# A nanobody against a bacterial C_GCAxxG_C_C family protein

The surface this nanobody covers, on a bacterial protein of the C_GCAxxG_C_C family, combines aromatic and aliphatic side chains with acidic loops and exposed backbone. The structures and binding outcomes described here all come from computation, not from measurement.

Target sequence: MYEDKHKGCARCTVAALQDAIDFIPADEALFRTASCLDGGATPDNSASCGAFTGSGMVIGWLCGTERFGDNSLSHELIHKVHKRFKEEHGSVICKKVRKSADGKCPEVVGMAAKWTAEILLRQFAQYE

Starting nanobody: EVQLVESGGGLVQAGGSLRLSCVASGITSGLYHMAWYRQPPGNERDWVATILRNGTAYADSVKGRFTVSRDNAKNTLYLQMNSLEPEDTATYYCWDIQRKIWGQGTLVTVSS

Computed backbone of the complex, before any changes:
């Protein structure tokens, strides 16, 4: 049941990151691949939150190397996003996140995009 | 083992241009996630630019003047520096983000 409740949380997260960060170009193929992950990807919302999976798609798109290559950087970064979800919602499962956020999935998307943008900027656009 | 060697540094007048190279050896996969840093004399190492598989990012101080690029057929990272200013004087380092390896550095001096 993704109709009116699902403005595409995974797609919205991808779009928000593409809009917010200069080095994430507006790649339409990346955006379209998020479409199946909206609404927790299941009729009963028992799979992962699209804000989490959409964040993961952007990270993987940026941090990918050769085909079947090293994914350690992408894992490192998505684990940081996972930690924020656990702290804020206790879970990355769509229905649990919805319950934690009192049904306000657009706010979940906004915060996940913010967390992911901060992580990416620290990693790739700020020195240390 | 993987090594990064920068070259192309030197003395240049303000307003001039230089192109730095960073050649990687000992790698079997391409250069995907690379960055340029610089260390002005007596100062900390500052981020300059990053190149990813699918994008680039620049420090505000160099946007529009510097361009990072890559040629994976030659395992080489480049930094094209235009409209150079005395404040750009520094030792420039390439950094492999994935492998966490620094190059040895190349000195750029921009004179008035």
């Amino acid at each position: 049941m993704y109709e009116d409740k699902h403005k595409g949380c995974a797609r919205c997260t991808v779009a928000a990151l593409q809009d917010a960060i200069d080095f994430i170009p507006a790649d339409e193929a990346l955006f379209r691949t998020a479409s199946c992950l909206d609404g927790g990807a299941t009729p009963d919302n028992s799979a992962s939150c699209g804000a989490f999976t959409g964040s993961g798609m952007v990270i993987g798109w940026l941090c990918g190397t050769e085909r079947f290559g090293d994914n350690s950087l992408s894992h490192e970064l998505i684990h940081k996003v996972h930690k924020r979800f656990k702290e804020e919602h206790g879970s990355v499962i769509c229905k649990k996140v919805r319950k934690s956020a009192d049904g306000k999935c657009p706010e979940v998307v906004g915060m996940a995009a913010k967390w992911t943008a901060e992580i990416l900027l620290r990693q790739f656009a700020q020195y240390e | 083992e993987v090594q990064l060697v920068e070259s192309g540094g030197g003395l240049v007048q303000a307003g001039g241009s230089l192109r730095l190279s960073c050649v990687a050896s000992g790698i079997t996969s391409g250069l995907y996630h690379m960055a340029w840093y610089r260390q002005p004399p007596g100062n900390e190492r500052d981020w300059v630019a990053t190149i990813l598989r699918n994008g680039t990012a620049y420090a505000d101080s160099v946007k529009g003047r510097f361009t990072v690029s890559r040629d994976n057929a030659k395992n080489t990272l480049y930094l094209q520096m235009n409209s150079l200013e005395p404040e750009d004087t520094a030792t420039y380092y390439c950094w492999d983000i994935q492998r966490k390896i620094w190059g040895q550095g190349t000195l750029v001096t921009v004179s008035s």

Residues are numbered sequentially along each chain, without an antibody numbering scheme. On the target, helices supply Trp61, Leu62, Cys63, Leu73 and Phe124, while loops supply Phe23, Thr65, Glu66 and Asp70. Every swap is in the binder. Each variant is built on and compared with the reference, the best design up to that point, which at first is the starting nanobody.

## CDR1 and CDR2 around the target's Thr65 and Phe124

Tyr32Lys + Gly55Asn changes a CDR1 ring that rests on the target's Thr65 and Glu66, and a CDR2 glycine that grazes the target's Phe23. The variant is predicted to bind worse. It has no reliable modelled pose, so neither swap can be singled out, although lysine might have seemed a natural partner for Glu66.

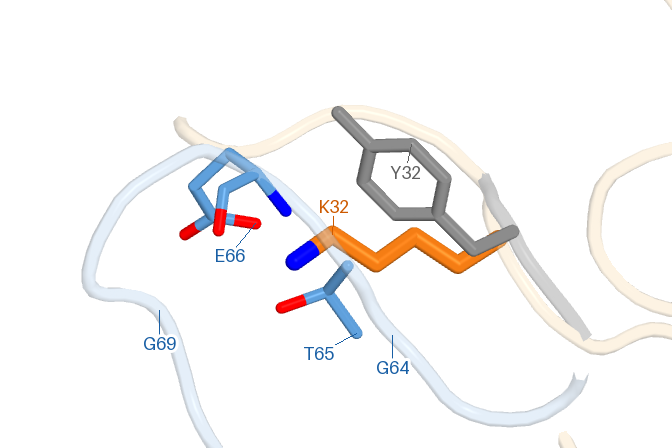
Tyr32Lys laid onto the earlier pose near target Thr65 and Glu66, with the old side chain gray, the new one orange and target residues blue. Here and below, any dashes link polar atoms that lie close in one sampled model; a bond that most other predictions lack is treated as absent in the text.

Tyr32Glu + Leu52Pro replaces the same tyrosine along with a CDR2 leucine lying against the target's Phe23, Leu62 and Phe124. Computed binding goes down, and the pose is again uncertain. Proline may cover that nonpolar patch poorly, while glutamate would bring negative charge toward Glu66.

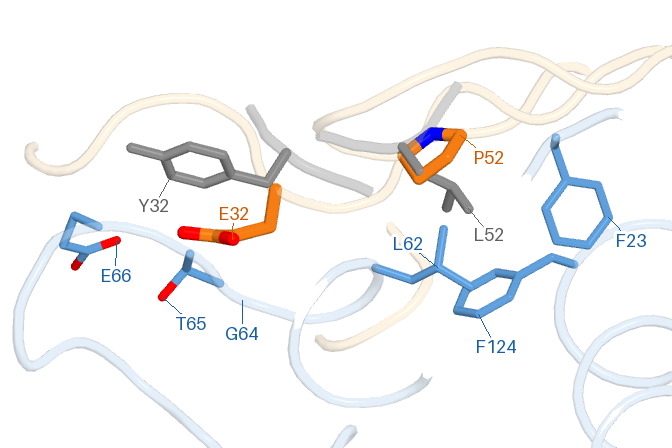
Tyr32Glu + Leu52Pro laid onto the earlier pose, with target Phe23, Leu62, Glu66 and Phe124.

Thr50His + Asn54His alters CDR2 residues that touch the target's Phe124 and Trp61, respectively, and hydrogen-bond to their backbones. The pair scores below the reference and cannot be placed with confidence. Bulkier rings may be unable to reproduce those short-range bonds.

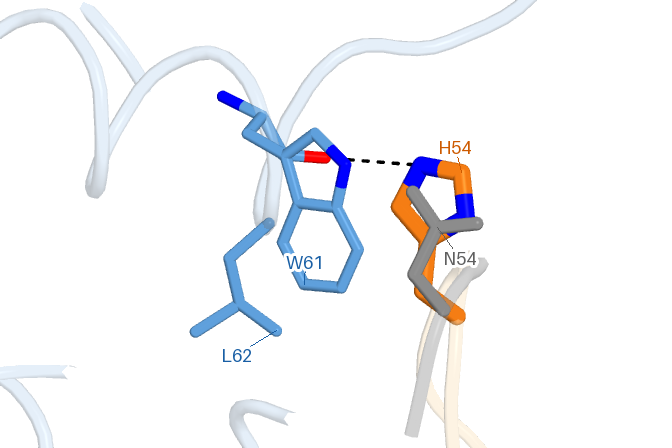
Asn54His beside target Trp61 and Leu62.

## The rim near the target's Asp70 and Glu66

Gln98His acts alone on a CDR3 residue that hydrogen-bonds to the target's Asp70 and Ser72. It is predicted to weaken binding. No trustworthy pose emerges, but histidine plausibly lacks the reach and flexibility of glutamine.

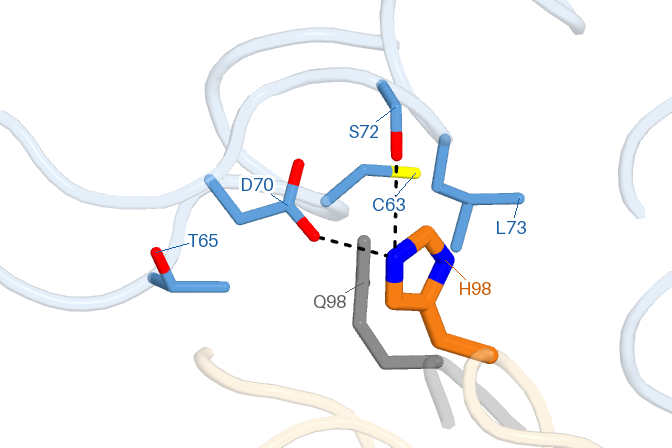
Gln98His with target Asp70, Ser72 and Leu73.

Ser29Ala + Leu52Ser changes a serine that just brushes the target's Glu66 and the leucine on the nonpolar patch. The combination is computed to be unfavorable, with no dependable pose. Losing the leucine's hydrophobic surface is the likelier cause, though that swap is not isolated.

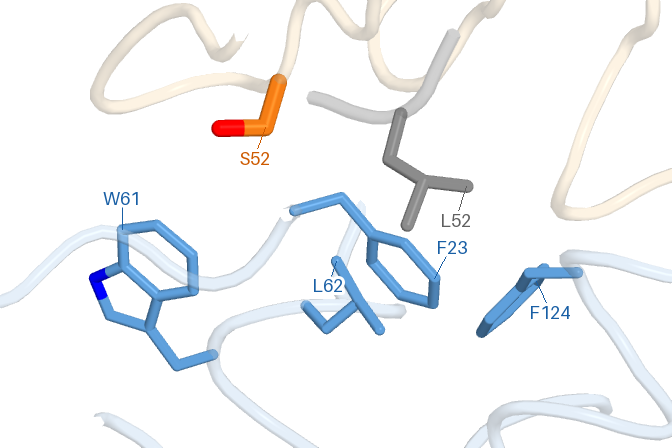
Leu52Ser facing target Phe23, Leu62 and Phe124.

Tyr32Glu, now by itself, removes the ring from the target's Thr65 and Glu66. Predicted binding falls. The placement is unresolved, but this swap alone is enough to do harm, perhaps through both lost packing and charge repulsion.

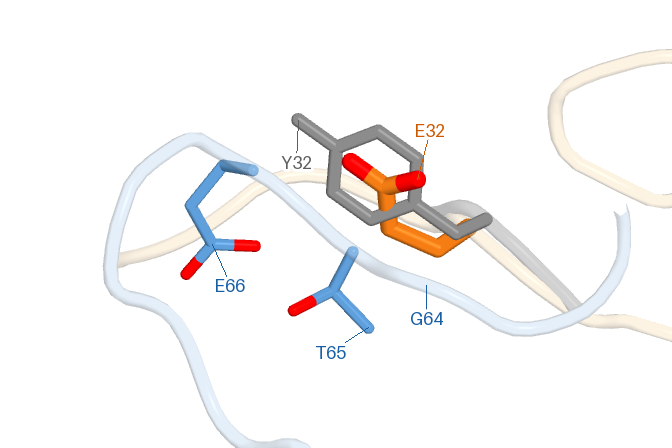
Tyr32Glu next to target Gly64, Thr65 and Glu66.

## The core around the target's Cys63 and Phe124

Thr50Val exchanges the threonine bonded to the target's Phe124 backbone for a side chain of nearly the same shape. The variant scores below the reference and yields no credible pose. Since valine has a methyl where threonine has a hydroxyl, the hydrogen bond probably matters.

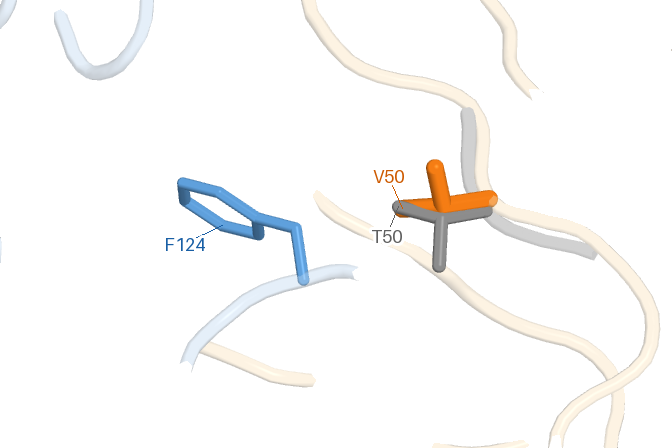
Thr50Val beside target Phe124.

His33Asn + Gly55Ala changes a histidine lying against the target's Cys63 and Leu73, and the glycine at the edge of its Phe23. Computed binding goes up, and this becomes the reference. Asn33 keeps the histidine's contacts and adds a hydrogen bond to the Cys63 backbone, while Ala55 settles against Phe23 as the binder's Leu52 leaves it. The binder's Arg53 also gains a backbone-to-backbone bond with target Leu62. A closer fit seems likely, with the credit undivided between the swaps.

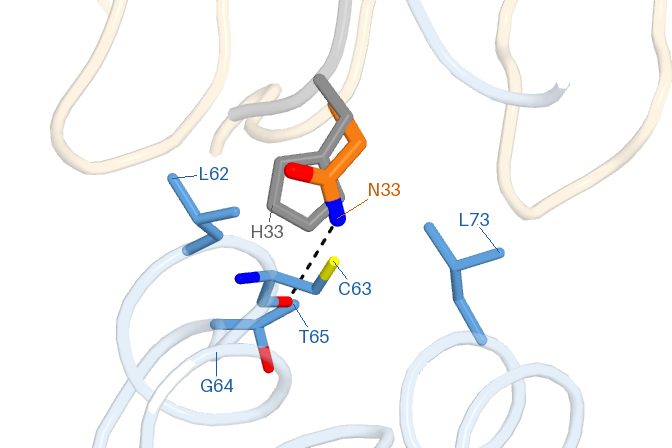
His33Asn with target Leu62, Cys63 and Leu73.

Leu52Phe enlarges a side chain that now touches the target's Leu62 and Phe124. Predicted binding is about the same, so leucine stays. The ring also reaches target Phe23 and Cys63, but the binder loses the Arg53 bond to Leu62 and the Ala55 contact with Phe23. The gains and losses may cancel.

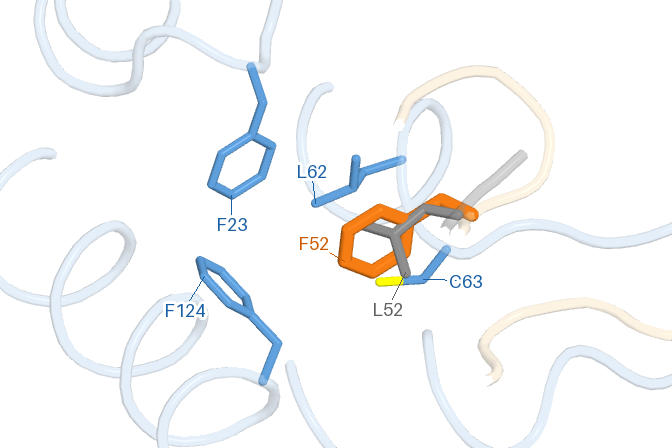
Leu52Phe among target Phe23, Leu62, Cys63 and Phe124.

Ile97Phe replaces a CDR3 residue in contact with the target's Leu73, Gln123 and Phe124. The swap is predicted to strengthen binding and is carried forward. Phe97 gives up Leu73 but keeps the other partners, and the binder's Asn54 gains a backbone-to-backbone bond with target Leu62. An aromatic face may suit Phe124 better than a branched chain does.

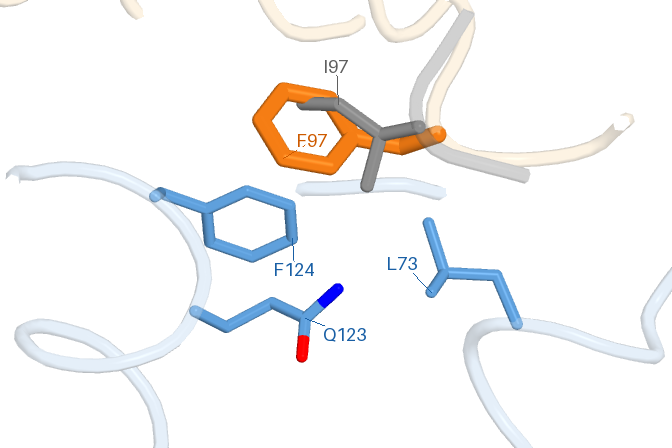
Ile97Phe with target Leu73, Gln123 and Phe124.

## Polar contacts along the target's backbone

Thr50Ile + Ala55Ser changes the threonine bonded to the target's Phe124 and the alanine against its Phe23. The variant is predicted to bind far worse. Ser55 finds a hydrogen bond to the Phe23 backbone, but Ile50 touches Phe124 without bonding to it. In the binder's framework, Trp47 loses its own bond to Phe124, and Lys63 its salt bridge with target Asp22. As with valine, the missing hydroxyl at position 50 is a likely contributor.

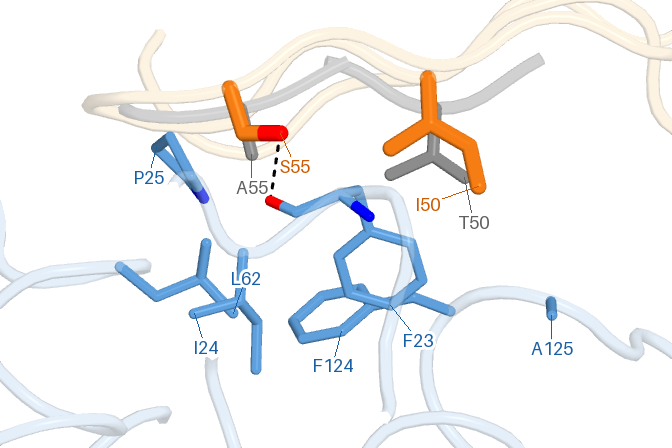
Thr50Ile + Ala55Ser near target Phe23, Leu62 and Phe124.

Tyr32Glu + Asn54Phe removes the ring on the target's Thr65 and Glu66, and the asparagine bonded to the backbone of its Trp61 and Leu62. Computed binding drops. Glu32 bonds to the Glu66 backbone but sits near that residue's like charge. Phe54 touches Trp61 with neither of the asparagine's bonds, and the binder's Arg53 loses its bond to Leu62. Repulsion and a loosened CDR2 could both contribute.

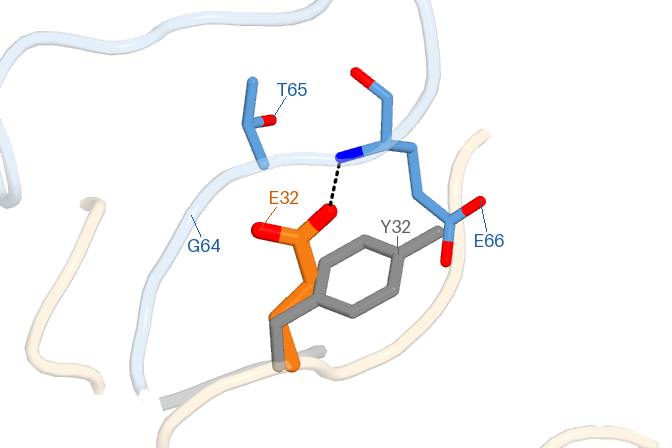
Tyr32Glu alongside target Gly64, Thr65 and Glu66.

Asn33Asp + Thr56Glu changes the asparagine bonded to the target's Cys63 backbone and a threonine that only skims its Phe23. The pair is computed to be unfavorable. Glu56 remains peripheral, while Asp33 keeps only the contact with target Leu73. Aspartate lacks the amide NH₂ that can donate to a backbone carbonyl, which may explain the lost bond.

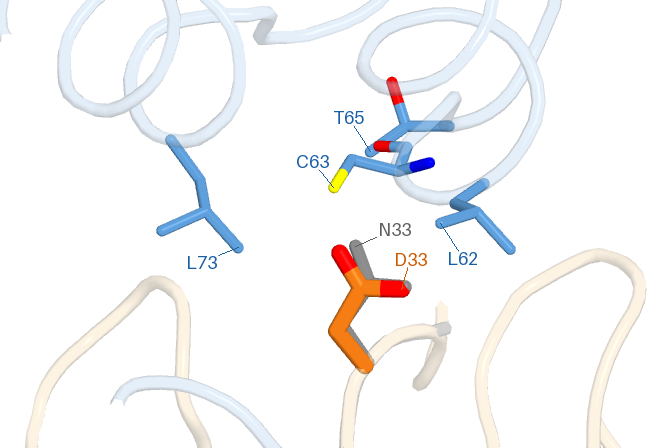
Asn33Asp with target Leu62, Cys63 and Leu73.

## The target's Phe23 patch and the stretch from Trp61 to Glu66

Leu52Met + Phe97Tyr alters the leucine on the target's Leu62 and Phe124, and the ring on its Gln123 and Phe124. This variant scores above the reference and replaces it. Met52 keeps the leucine's partners and also reaches target Phe23, while Tyr97 touches the same residues as before. Flexible methionine may fill the patch more comfortably, though its effect is not isolated. The gain comes despite loss of the salt bridge from binder Lys63 to target Asp22.

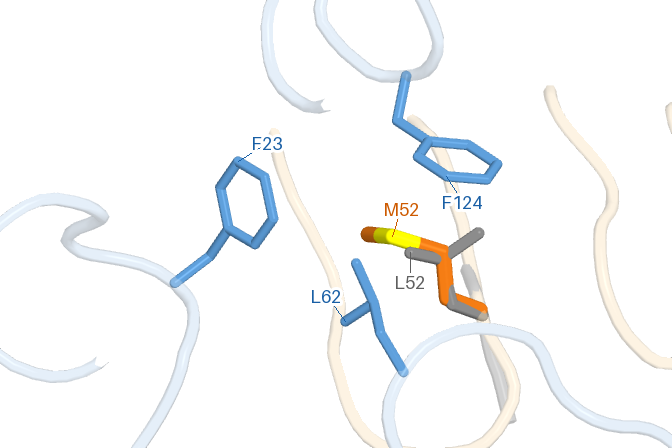
Leu52Met against target Phe23, Leu62 and Phe124.

Ser29Met + Asn33Asp changes the serine at the fringe of the target's Glu66 and the asparagine bonded to its Cys63. Computed binding goes down sharply. Met29 makes little contact, and Asp33 touches Cys63 and Leu73 without the hydrogen bond. The binder's Arg53 gains a salt bridge with target Glu66 but loses its hold on Cys63 and the Thr65 backbone. The missing amide at position 33 is again the main suspect.

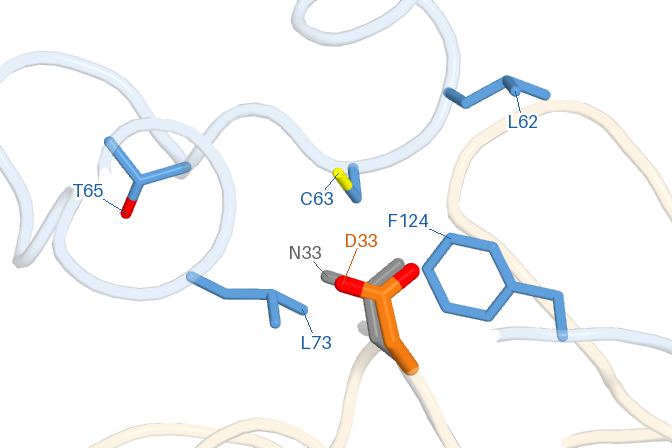
Asn33Asp amid target Cys63, Thr65 and Leu73.

Arg53Thr + Tyr97Phe shortens an arginine that lies along the target's Cys63 and Gly64 and bonds to the backbone of Leu62 and Thr65. It also restores phenylalanine against target Gln123 and Phe124. The variant is predicted to bind better and becomes the reference. Thr53 keeps the packing and the Leu62 bond, and bonds to the Gly64 backbone in place of Thr65. Contacts at position 97 are unchanged. A short side chain may give up less freedom on binding, but either swap could be responsible.

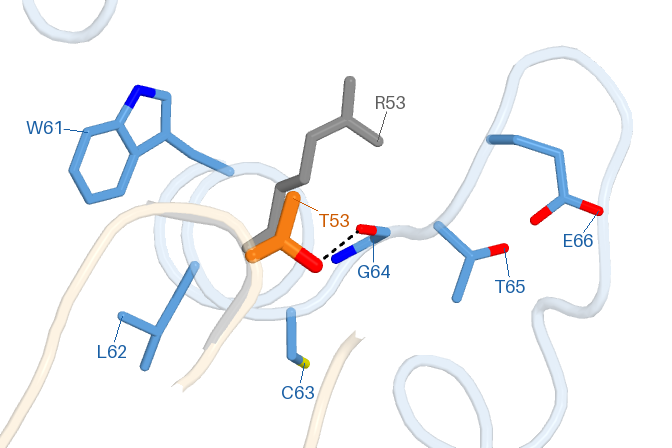
Arg53Thr along target Leu62, Cys63, Gly64 and Thr65.

Ala55Pro + Thr56Val changes the alanine resting on the target's Phe23 and the threonine that hardly reaches it. The pair scores far below the reference. Pro55 extends its contacts to target Trp61 and Leu62, and Val56 stays marginal, but the binder's Asn54 loses its backbone bond with Leu62. Proline's rigid ring may distort the turn, costing more than the added contact returns.

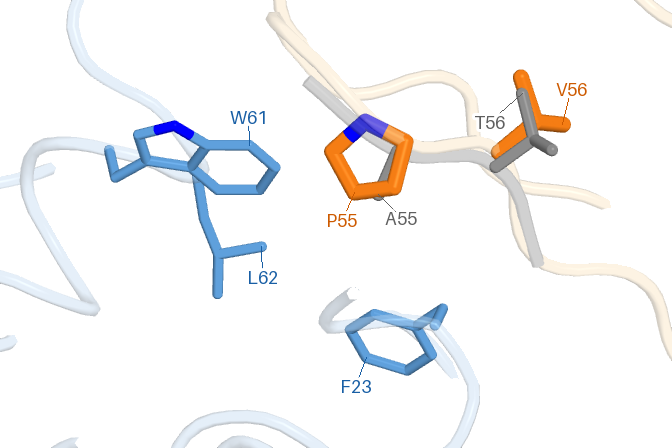
Ala55Pro + Thr56Val near target Phe23, Trp61 and Leu62.

## What the target asks of a binder

The best design overall carries His33Asn + Leu52Met + Arg53Thr + Gly55Ala + Ile97Phe. It is predicted to bind far better than the starting nanobody, and its interface is modelled with confidence.

Final nanobody: EVQLVESGGGLVQAGGSLRLSCVASGITSGLYNMAWYRQPPGNERDWVATIMTNATAYADSVKGRFTVSRDNAKNTLYLQMNSLEPEDTATYYCWDFQRKIWGQGTLVTVSS

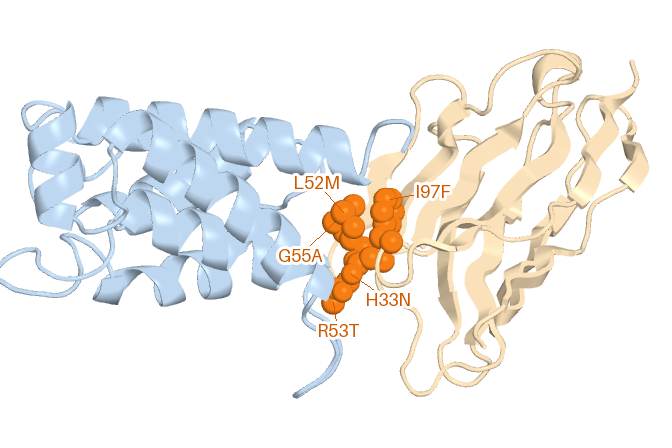
The whole final complex, with the target pale blue, the binder pale orange and side chains that differ from the start as orange spheres.

The predictions favor compact, neutral polar residues that bond to the target's backbone: Asn33 to Cys63, Thr50 to Phe124, Thr53 to Leu62 and Gly64, and Asn54 to Trp61 and Leu62. Around these bonds they favor fitted nonpolar contact, with Met52 across the target's Phe23, Leu62 and Phe124, a small Ala55 on Phe23, and an aromatic residue at position 97 against Gln123 and Phe124. At the rim, the binder retains Tyr32 over the target's Thr65 and Glu66 and Gln98 bonded to Asp70, and its Lys100 forms a salt bridge with Glu76.

The predictions argue against acidic residues at binder positions 32 and 33, losing the hydroxyl at 50, and histidine at 98. Rings at 54, serine at 52 and proline at 52 or 55 also look unfavorable, though each appears only alongside another swap. Extra contact is not expected to help when it costs a hydrogen bond to the target's backbone.